# Side-chain substitutions in a minibinder against a ParE-like toxin

The target was a ParE-like toxin domain-containing protein of a type II bacterial toxin-antitoxin system from Alicyclobacillaceae.

Target sequence: MNTYSVKFTKQAEKDFLRLDNVVKKHAAKAFMKLQADFNAGHTLSGSLGGVRSLEFSAPGGDYRAAYVVDGGDCLIFLVGSHENFYKEAERRYRSSVSLLKKRDRL

Starting binder sequence: MPSESPTQEDILRIIARELRRELRAARRSGRMSGDPAAYERRVARRYADSVEMPVGAFRREVRRLLQ

Predicted structure:
Amino acid sequence: MNTYSVKFTKQAEKDFLRLDNVVKKHAAKAFMKLQADFNAGHTLSGSLGGVRSLEFSAPGGDYRAAYVVDGGDCLIFLVGSHENFYKEAERRYRSSVSLLKKRDRL
Amino acid sequence: MPSESPTQEDILRIIARELRRELRAARRSGRMSGDPAAYERRVARRYADSVEMPVGAFRREVRRLLQ
């Protein structure tokens, strides 16, 4: 009985909205898989330790969503093509780590 | 098709808010002055396609989610 919630940062919402419609369809399906299993993505290493990557294919190429798991939530903070994904994920993760991990749930 | 999961509802809510934003901008720019109802349905169809919903069902879900 999975109780995970899939949530989006404001930046990830904008990423999703910028996707072509056909890519949005595939992304939405991938996010549904994540709700059923937070392990649908794989863990990253190095400066992105604690981050997971959900990979999905769509017309036009391969895409990824970066997320963290905290307290039964999967918080997606980046959606985009595979190019420069790690560089952008590192930038967003480093600048917002406490919010992304929901450590300040005051 | 009605949403049955929290994730699907969150995705629909994201798209619904953007649809509302686009329609407000169109109103401000005068793009709806001819036939506003037809314009709104055309725009809504674009968003509905991104979640593979018929536009009628999508518009009902938007009304439900943004109440």

All structures and outcomes were computational predictions, and none was confirmed by experiment.

## 1. Binder positions 14, 17 and 52

The first step put leucine in place of Ile14, lysine in place of Arg17 and histidine in place of Glu52; relative to the starting sequence, predicted binding deteriorated. Ile14 had rested against target Phe8, Glu13 and Leu17, while Arg17 and Glu52 had formed salt bridges with target Glu13 and Lys29, respectively. The variant could not be placed reliably, so no single substitution could be blamed. The starting sequence remained the parent.

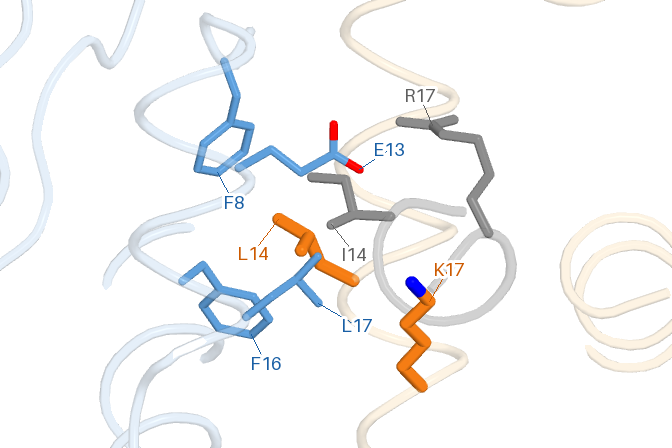
Leucine in place of Ile14 and lysine in place of Arg17, with old side chains gray, new ones orange, and target Phe8, Glu13, Phe16 and Leu17 blue. Dashes in these pictures mark polar contacts in a single prediction; the text follows the consensus of the predictions, so the two can differ.

## 2. Binder positions 14 and 18

Valine in place of Ile14 and glutamine in place of Glu18 left the modelled hold on the target looser than that of the parent sequence. Both original residues had touched target Leu17. Valine is a carbon shorter than isoleucine and may have covered this nonpolar surface less fully, but no dependable pose was available to support the idea.

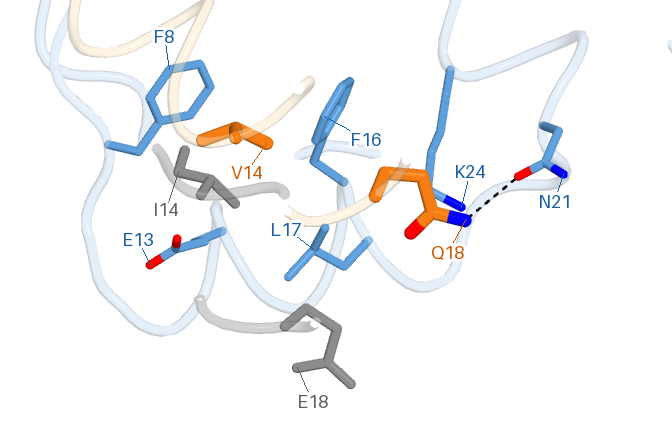
Valine in place of Ile14 and glutamine in place of Glu18, with target Phe8, Glu13, Phe16 and Leu17.

## 3. Binder positions 8, 46 and 50

This step modelled lysine in place of Gln8, histidine in place of Arg46 and arginine in place of Ser50, which together appeared to impair binding. Gln8 had lain against target Met32 and Ser50 against target Lys24, while Arg46 had grazed target Asn21. Repulsion between the new arginine and that lysine was plausible, although the variant's placement was uncertain.

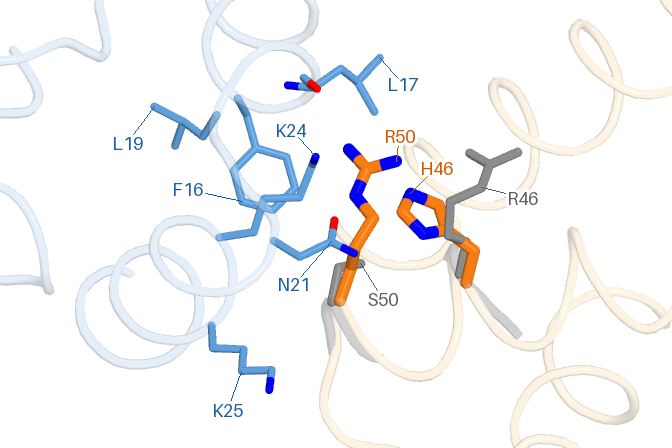
Arginine in place of Ser50 and histidine in place of Arg46, laid onto the parent pose with target Asn21, Lys24 and Lys25.

## 4. Binder positions 6 and 49

With glutamate in place of Pro6 and glutamine in place of Asp49, predicted affinity rose, and the variant became the parent sequence. Pro6 had only brushed target Gln35, whereas Glu6 made a hydrogen bond to target Ser5 and a salt bridge with target Lys7. Position 49 stayed in marginal contact with target Asn21 and Lys25, and binder Glu52 gained a salt bridge to that lysine. The new charge pairs may have helped, but neither substitution was tested alone.

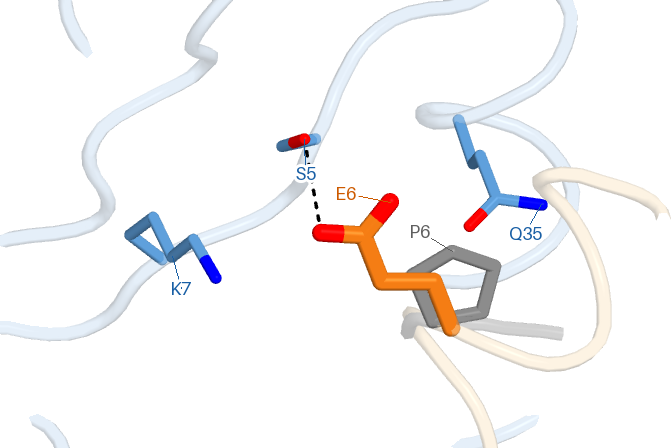
Glutamate in place of Pro6, with target Ser5, Lys7 and Gln35.

## 5. Binder position 4

With leucine in place of Glu4, the target was predicted to be engaged about as well as by the parent sequence, which was retained. The glutamate, in a loop, had scarcely reached target Gln35, and leucine found no lasting partner, suggesting a peripheral position. A backbone hydrogen bond from binder Arg46 to target Asn21 also disappeared, without evident cost.

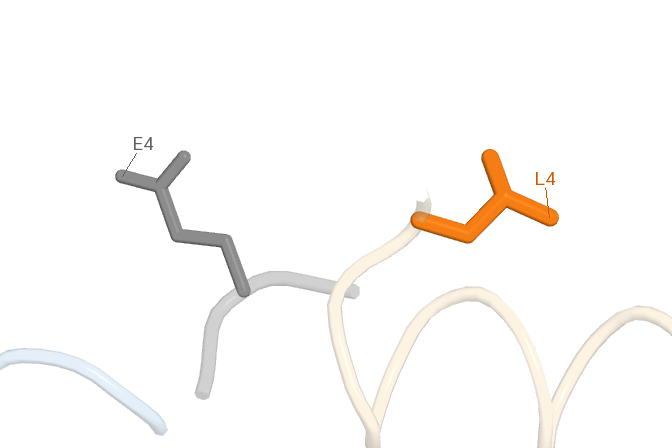
Leucine in place of Glu4, with the parent binder laid onto the new pose and no target residue near enough to draw.

## 6. Binder positions 6, 18 and 50

Next came proline in place of Glu6, aspartate in place of Glu18 and valine in place of Ser50; relative to the parent sequence, predicted binding improved greatly. All three were carried forward.

Restoring proline removed the bonds to target Ser5 and Lys7, while Asp18 stayed against target Leu17. Ser50 had touched target Asn21 and Lys24 and shared a main-chain hydrogen bond with target Lys25. Val50 kept only the Lys24 contact, where its methyl groups may have suited the lysine's hydrocarbon stem.

Elsewhere, binder Ser5 gained a hydrogen bond to target Gln35, binder Thr7 gained one to the backbone of target Val6, and binder Ile14 reached target Phe16. Binder Glu52 lost its salt bridge to target Lys25. Better seating of the first helix may have outweighed the losses, though the credit could not be divided among the substitutions.

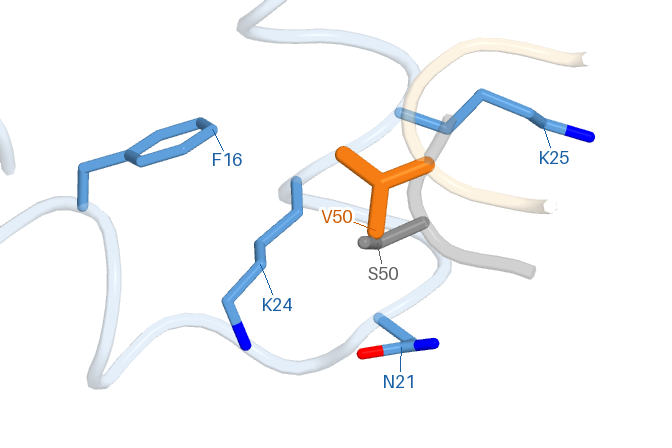
Valine in place of Ser50, with target Phe16, Asn21, Lys24 and Lys25.

## 7. Binder positions 50 and 63

Arginine in place of Val50 and alanine in place of Arg63 left the computed hold far looser than that of the parent sequence. No trustworthy pose emerged. Arg63, in the third helix, had made no persistent target contact, so suspicion fell on the long, positive side chain introduced beside target Lys24.

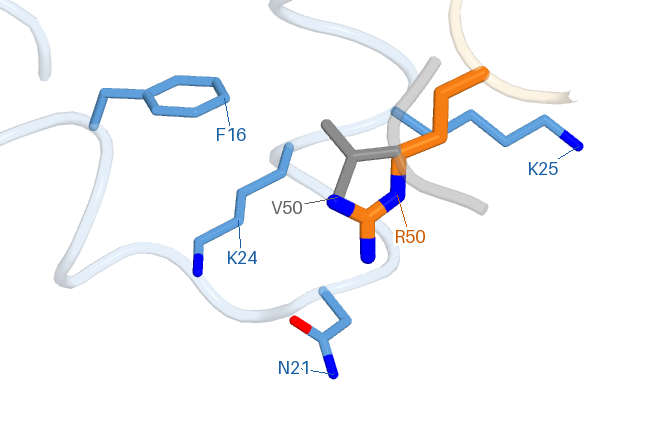
Arginine in place of Val50, with target Phe16, Asn21, Lys24 and Lys25.

## 8. Binder position 15

Leucine in place of Ile15 was modelled alone and appeared to enhance binding, so it entered the parent sequence. Both isomers rested on target Phe16, and the contacts did not explain the gain. Leucine branches farther from the backbone and generally favors helices more, either of which could have contributed.

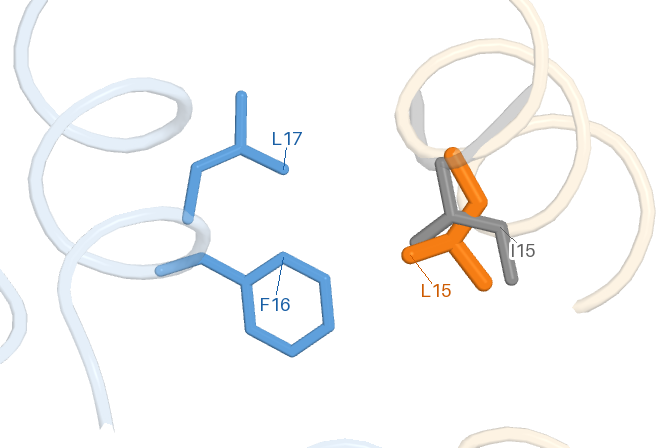
Leucine in place of Ile15, with target Phe16 and Leu17.

## 9. Binder position 11

With valine in place of Ile11, predicted affinity fell. Isoleucine had spanned a hydrophobic cluster of target Phe8, Phe16, Ala28 and Phe31, whereas valine reached only the first two. Since both residues are nonpolar and similarly branched, the extra carbon of isoleucine was probably needed to fill the site.

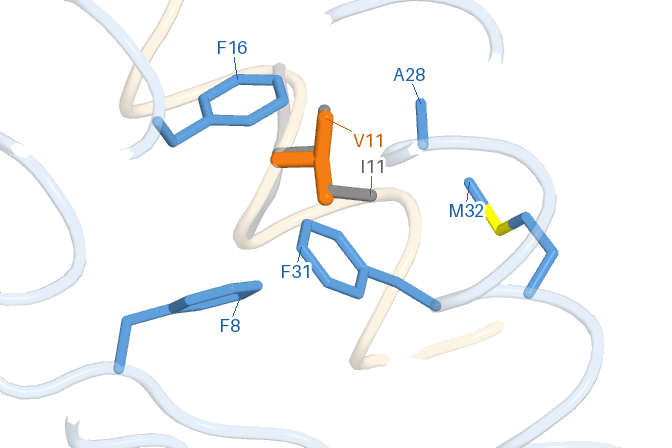
Valine in place of Ile11, with target Phe8, Phe16, Ala28 and Phe31.

## 10. Binder positions 6 and 14

With serine in place of Pro6 and phenylalanine in place of Ile14, the target was engaged less well in the model than by the parent sequence. Position 6 remained at the fringe of target Gln35. Phe14 kept contact with target Phe8, Glu13 and Phe16 but lost Leu17. The hydrogen bonds from binder Ser5 to target Gln35 and from binder Thr7 to target Val6 vanished, and binder Ile11 parted from target Phe8. The bulky ring may have displaced its neighbours, although an effect of serine could not be excluded.

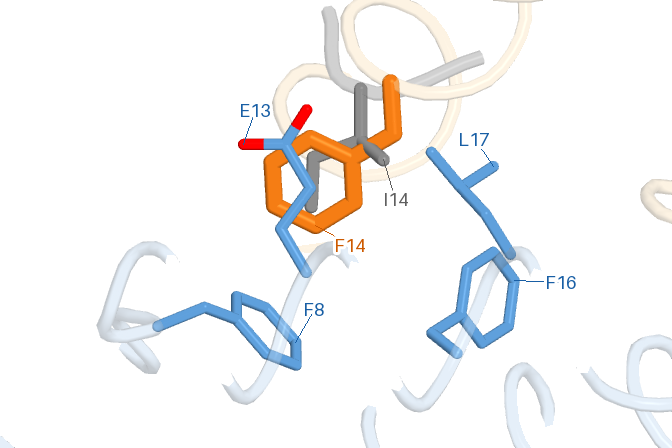
Phenylalanine in place of Ile14, with target Phe8, Glu13, Phe16 and Leu17.

## 11. Binder positions 10, 15 and 49

This step combined glutamate in place of Asp10, tryptophan in place of Leu15 and aspartate in place of Gln49; predicted binding deteriorated. Asp10 had paired with target Lys7, but the longer glutamate lay on target Phe8, near the like charge of target Glu13. Tryptophan met target Leu17 and Lys24 instead of Phe16, with which binder Ile14 also lost contact. Position 49 stayed marginal, and binder Ser5 and Arg46 lost their hydrogen bonds. Both charge repulsion and poorer coverage of target Phe16 were credible causes.

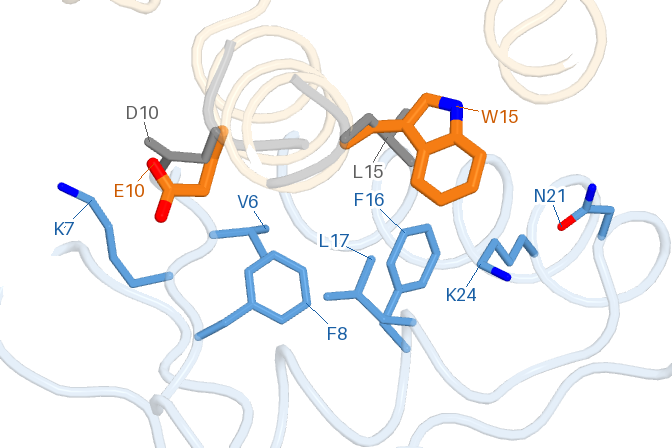
Tryptophan in place of Leu15 and glutamate in place of Asp10, with target Lys7, Phe8, Phe16, Leu17 and Lys24.

## 12. Binder positions 5 and 50

Glutamate in place of Ser5 and phenylalanine in place of Val50 left the predicted hold much looser than that of the parent sequence. Position 5 lost its hydrogen bond to target Gln35. Phe50 spread over target Asn21, Lys24 and Lys25, but the binder shifted, and its Thr7 came away from target Val6 and Phe31. Accommodating the ring may have cost these distant contacts, though the missing serine could also have released them.

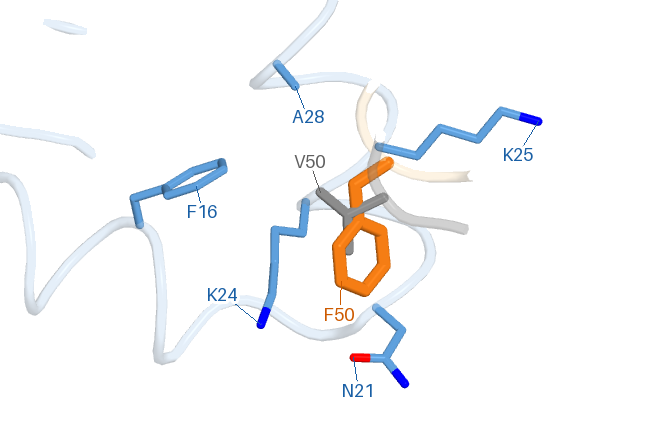
Phenylalanine in place of Val50, with target Asn21, Lys24 and Lys25.

## 13. Binder position 50

Modelled on its own, glutamine in place of Val50 appeared to impair binding severely. Glutamine touched and hydrogen-bonded to both target Asn21 and Lys24, while the backbone bond from binder Arg46 to that asparagine was lost. Polar groups must shed water to enter an interface, and the new bonds may not have repaid that cost. The result pointed to a preference for a compact, nonpolar residue.

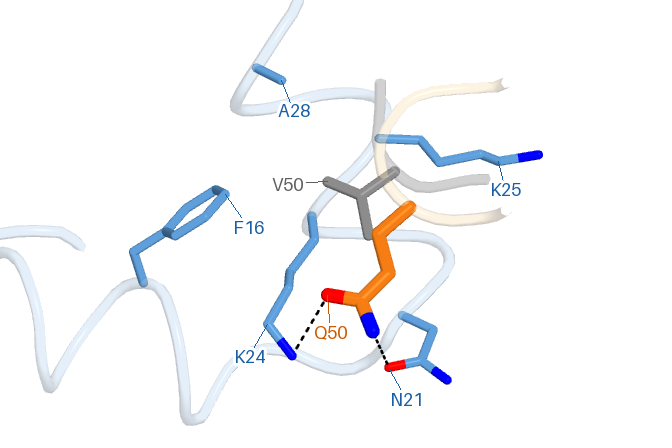
Glutamine in place of Val50, with target Asn21, Lys24 and Lys25.

## 14. Binder position 14

With alanine in place of Ile14, computed affinity moved downward. The remaining methyl group touched target Glu13 but no longer reached target Phe8, Phe16 or Leu17. Loss of this hydrophobic packing was the simplest explanation.

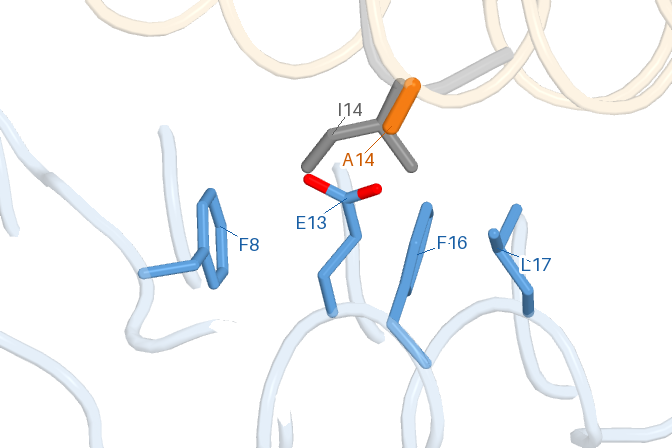
Alanine in place of Ile14, with target Phe8, Glu13, Phe16 and Leu17.

## 15. Binder position 46

With isoleucine in place of Arg46, predicted engagement of the target was far poorer than for the parent sequence. The backbone hydrogen bond to target Asn21 gave way to simple packing, and binder Ser5 lost its bond to target Gln35. These changes hardly explained so large an effect, since the Asn21 bond had lapsed harmlessly in step 5. Arginine may also have supported the binder's second helix.

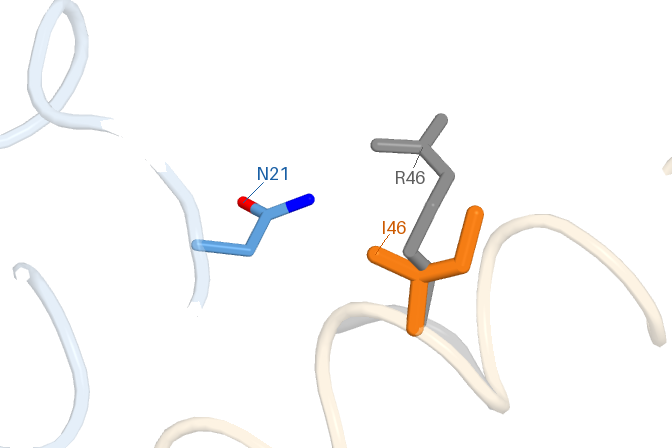
Isoleucine in place of Arg46, with target Asn21.

## 16. Binder positions 6, 50 and 52

Histidine in place of Pro6, arginine in place of Val50 and tyrosine in place of Glu52 were introduced together; predicted binding deteriorated sharply. The variant had no well-defined pose. Glu52 had lain against target Lys25 and paired with target Lys29, so removing an acid and adding a base plausibly mismatched this lysine-rich surface. Pro6 had contributed little direct contact.

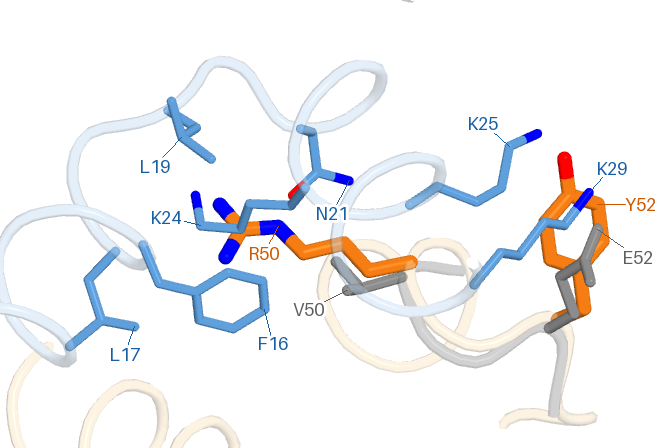
Arginine in place of Val50 and tyrosine in place of Glu52, laid onto the parent pose with target Lys24, Lys25 and Lys29.

## 17. Binder positions 5, 7 and 14

Asparagine in place of both Ser5 and Thr7, with methionine in place of Ile14, left the modelled hold far looser. Thr7 had nestled against target Val6, Phe31, Met32 and Gln35, hydrogen-bonding to the first and last, whereas Asn7 merely leaned on Gln35. Asn5 made no stable contact, Met14 missed target Leu17, and binder Leu15 left target Phe16. Threonine's hydroxyl and methyl groups probably suited its partly polar, partly hydrophobic site, but its share of the loss was not isolated.

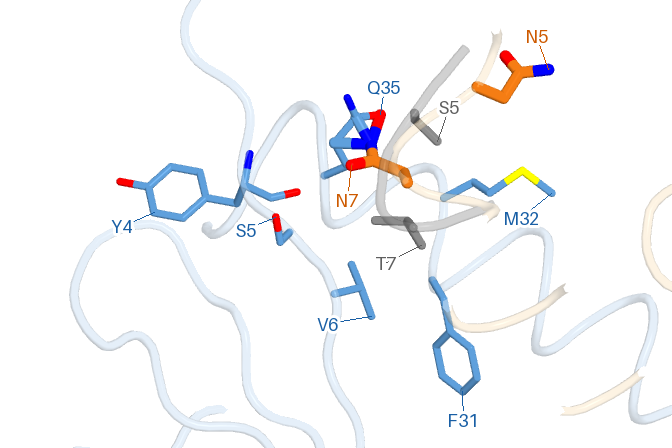
Asparagine in place of Thr7 and of Ser5, with target Val6, Phe31, Met32 and Gln35.

## 18. Binder position 46

With glutamate in place of Arg46, expected affinity dropped steeply. Position 46 exchanged its backbone hydrogen bond to target Asn21 for a salt bridge with target Lys25, a seemingly favorable pairing that did not account for the outcome. As with isoleucine, arginine appeared to supply something beyond its direct contact.

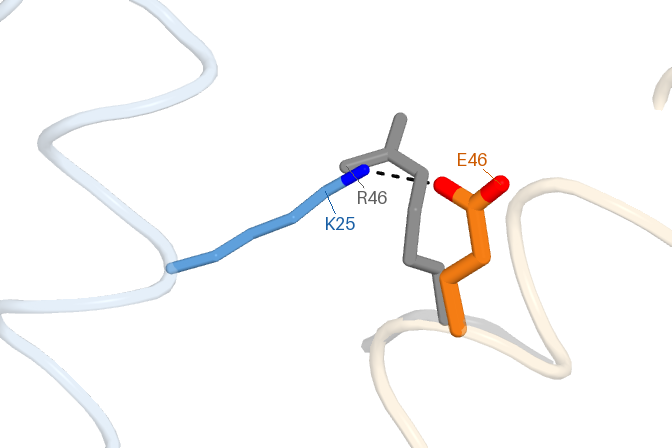
Glutamate in place of Arg46 beside target Lys25, with the parent binder laid onto the new pose.

## 19. Binder positions 5 and 50

With isoleucine in place of Ser5 and arginine in place of Val50, the target was predicted to be engaged far less well than by the parent sequence. Isoleucine had no hydroxyl to offer target Gln35, and arginine replaced the nonpolar partner of target Lys24. Like every variant carrying Arg50, this one could not be positioned with confidence, although that residue was never tested alone.

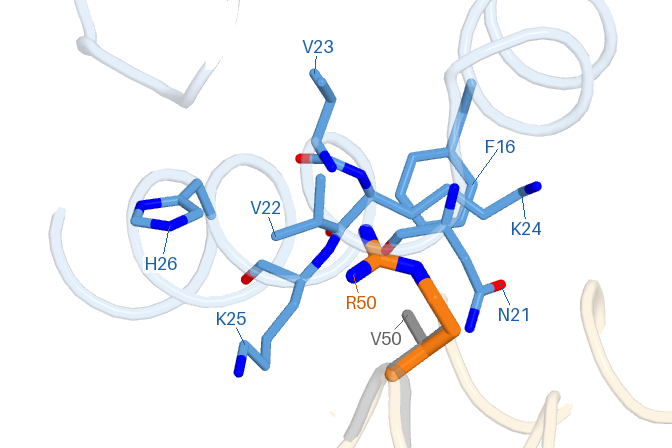
Arginine in place of Val50, laid onto the parent pose with target Asn21, Lys24, Lys25 and His26.

## The resulting design and the preferences of the target

The best-ranked variant was that of step 8, which had a confidently modelled interface and was predicted to bind far better than the starting sequence. It carried leucine in place of Ile15, aspartate in place of Glu18, glutamine in place of Asp49 and valine in place of Ser50.

Final binder sequence: MPSESPTQEDILRILARDLRRELRAARRSGRMSGDPAAYERRVARRYAQVVEMPVGAFRREVRRLLQ

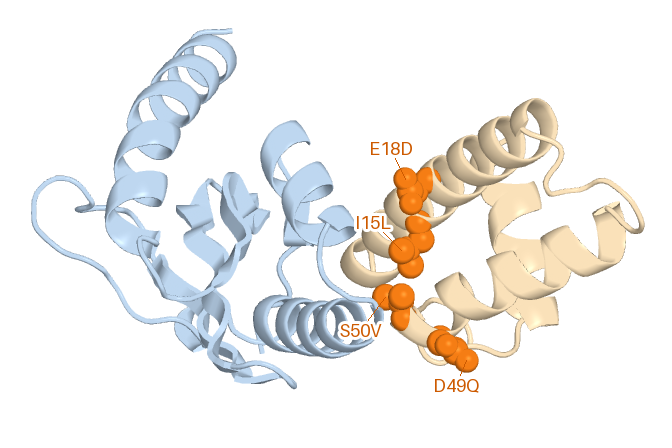
The whole final complex, with the target pale blue, the binder pale orange and the side chains that differ from the start as orange spheres.

The predictions favored medium-sized aliphatic residues along the binder's first helix, with Ile11, Ile14 and Leu15 covering target Phe8, Phe16, Leu17, Ala28 and Phe31. Beside this core, they favored small hydroxyl-bearing residues, binder Ser5 and Thr7, against target Gln35. Binder Asp10, Arg17 and Glu52 complemented the charges of target Lys7, Glu13 and Lys29, respectively, though none of these polar positions was varied alone. On the second helix, the predictions favored a compact valine at position 50 against target Lys24, and arginine at position 46.

They disfavored shortening binder Ile11 or Ile14, replacing Arg46, and placing glutamine at position 50. Evidence against aromatic rings at binder positions 14, 15 and 50, and against arginine at 50, came only from combined substitutions. Overall, the models rewarded side chains of fitting size more reliably than additional hydrogen bonds or salt bridges.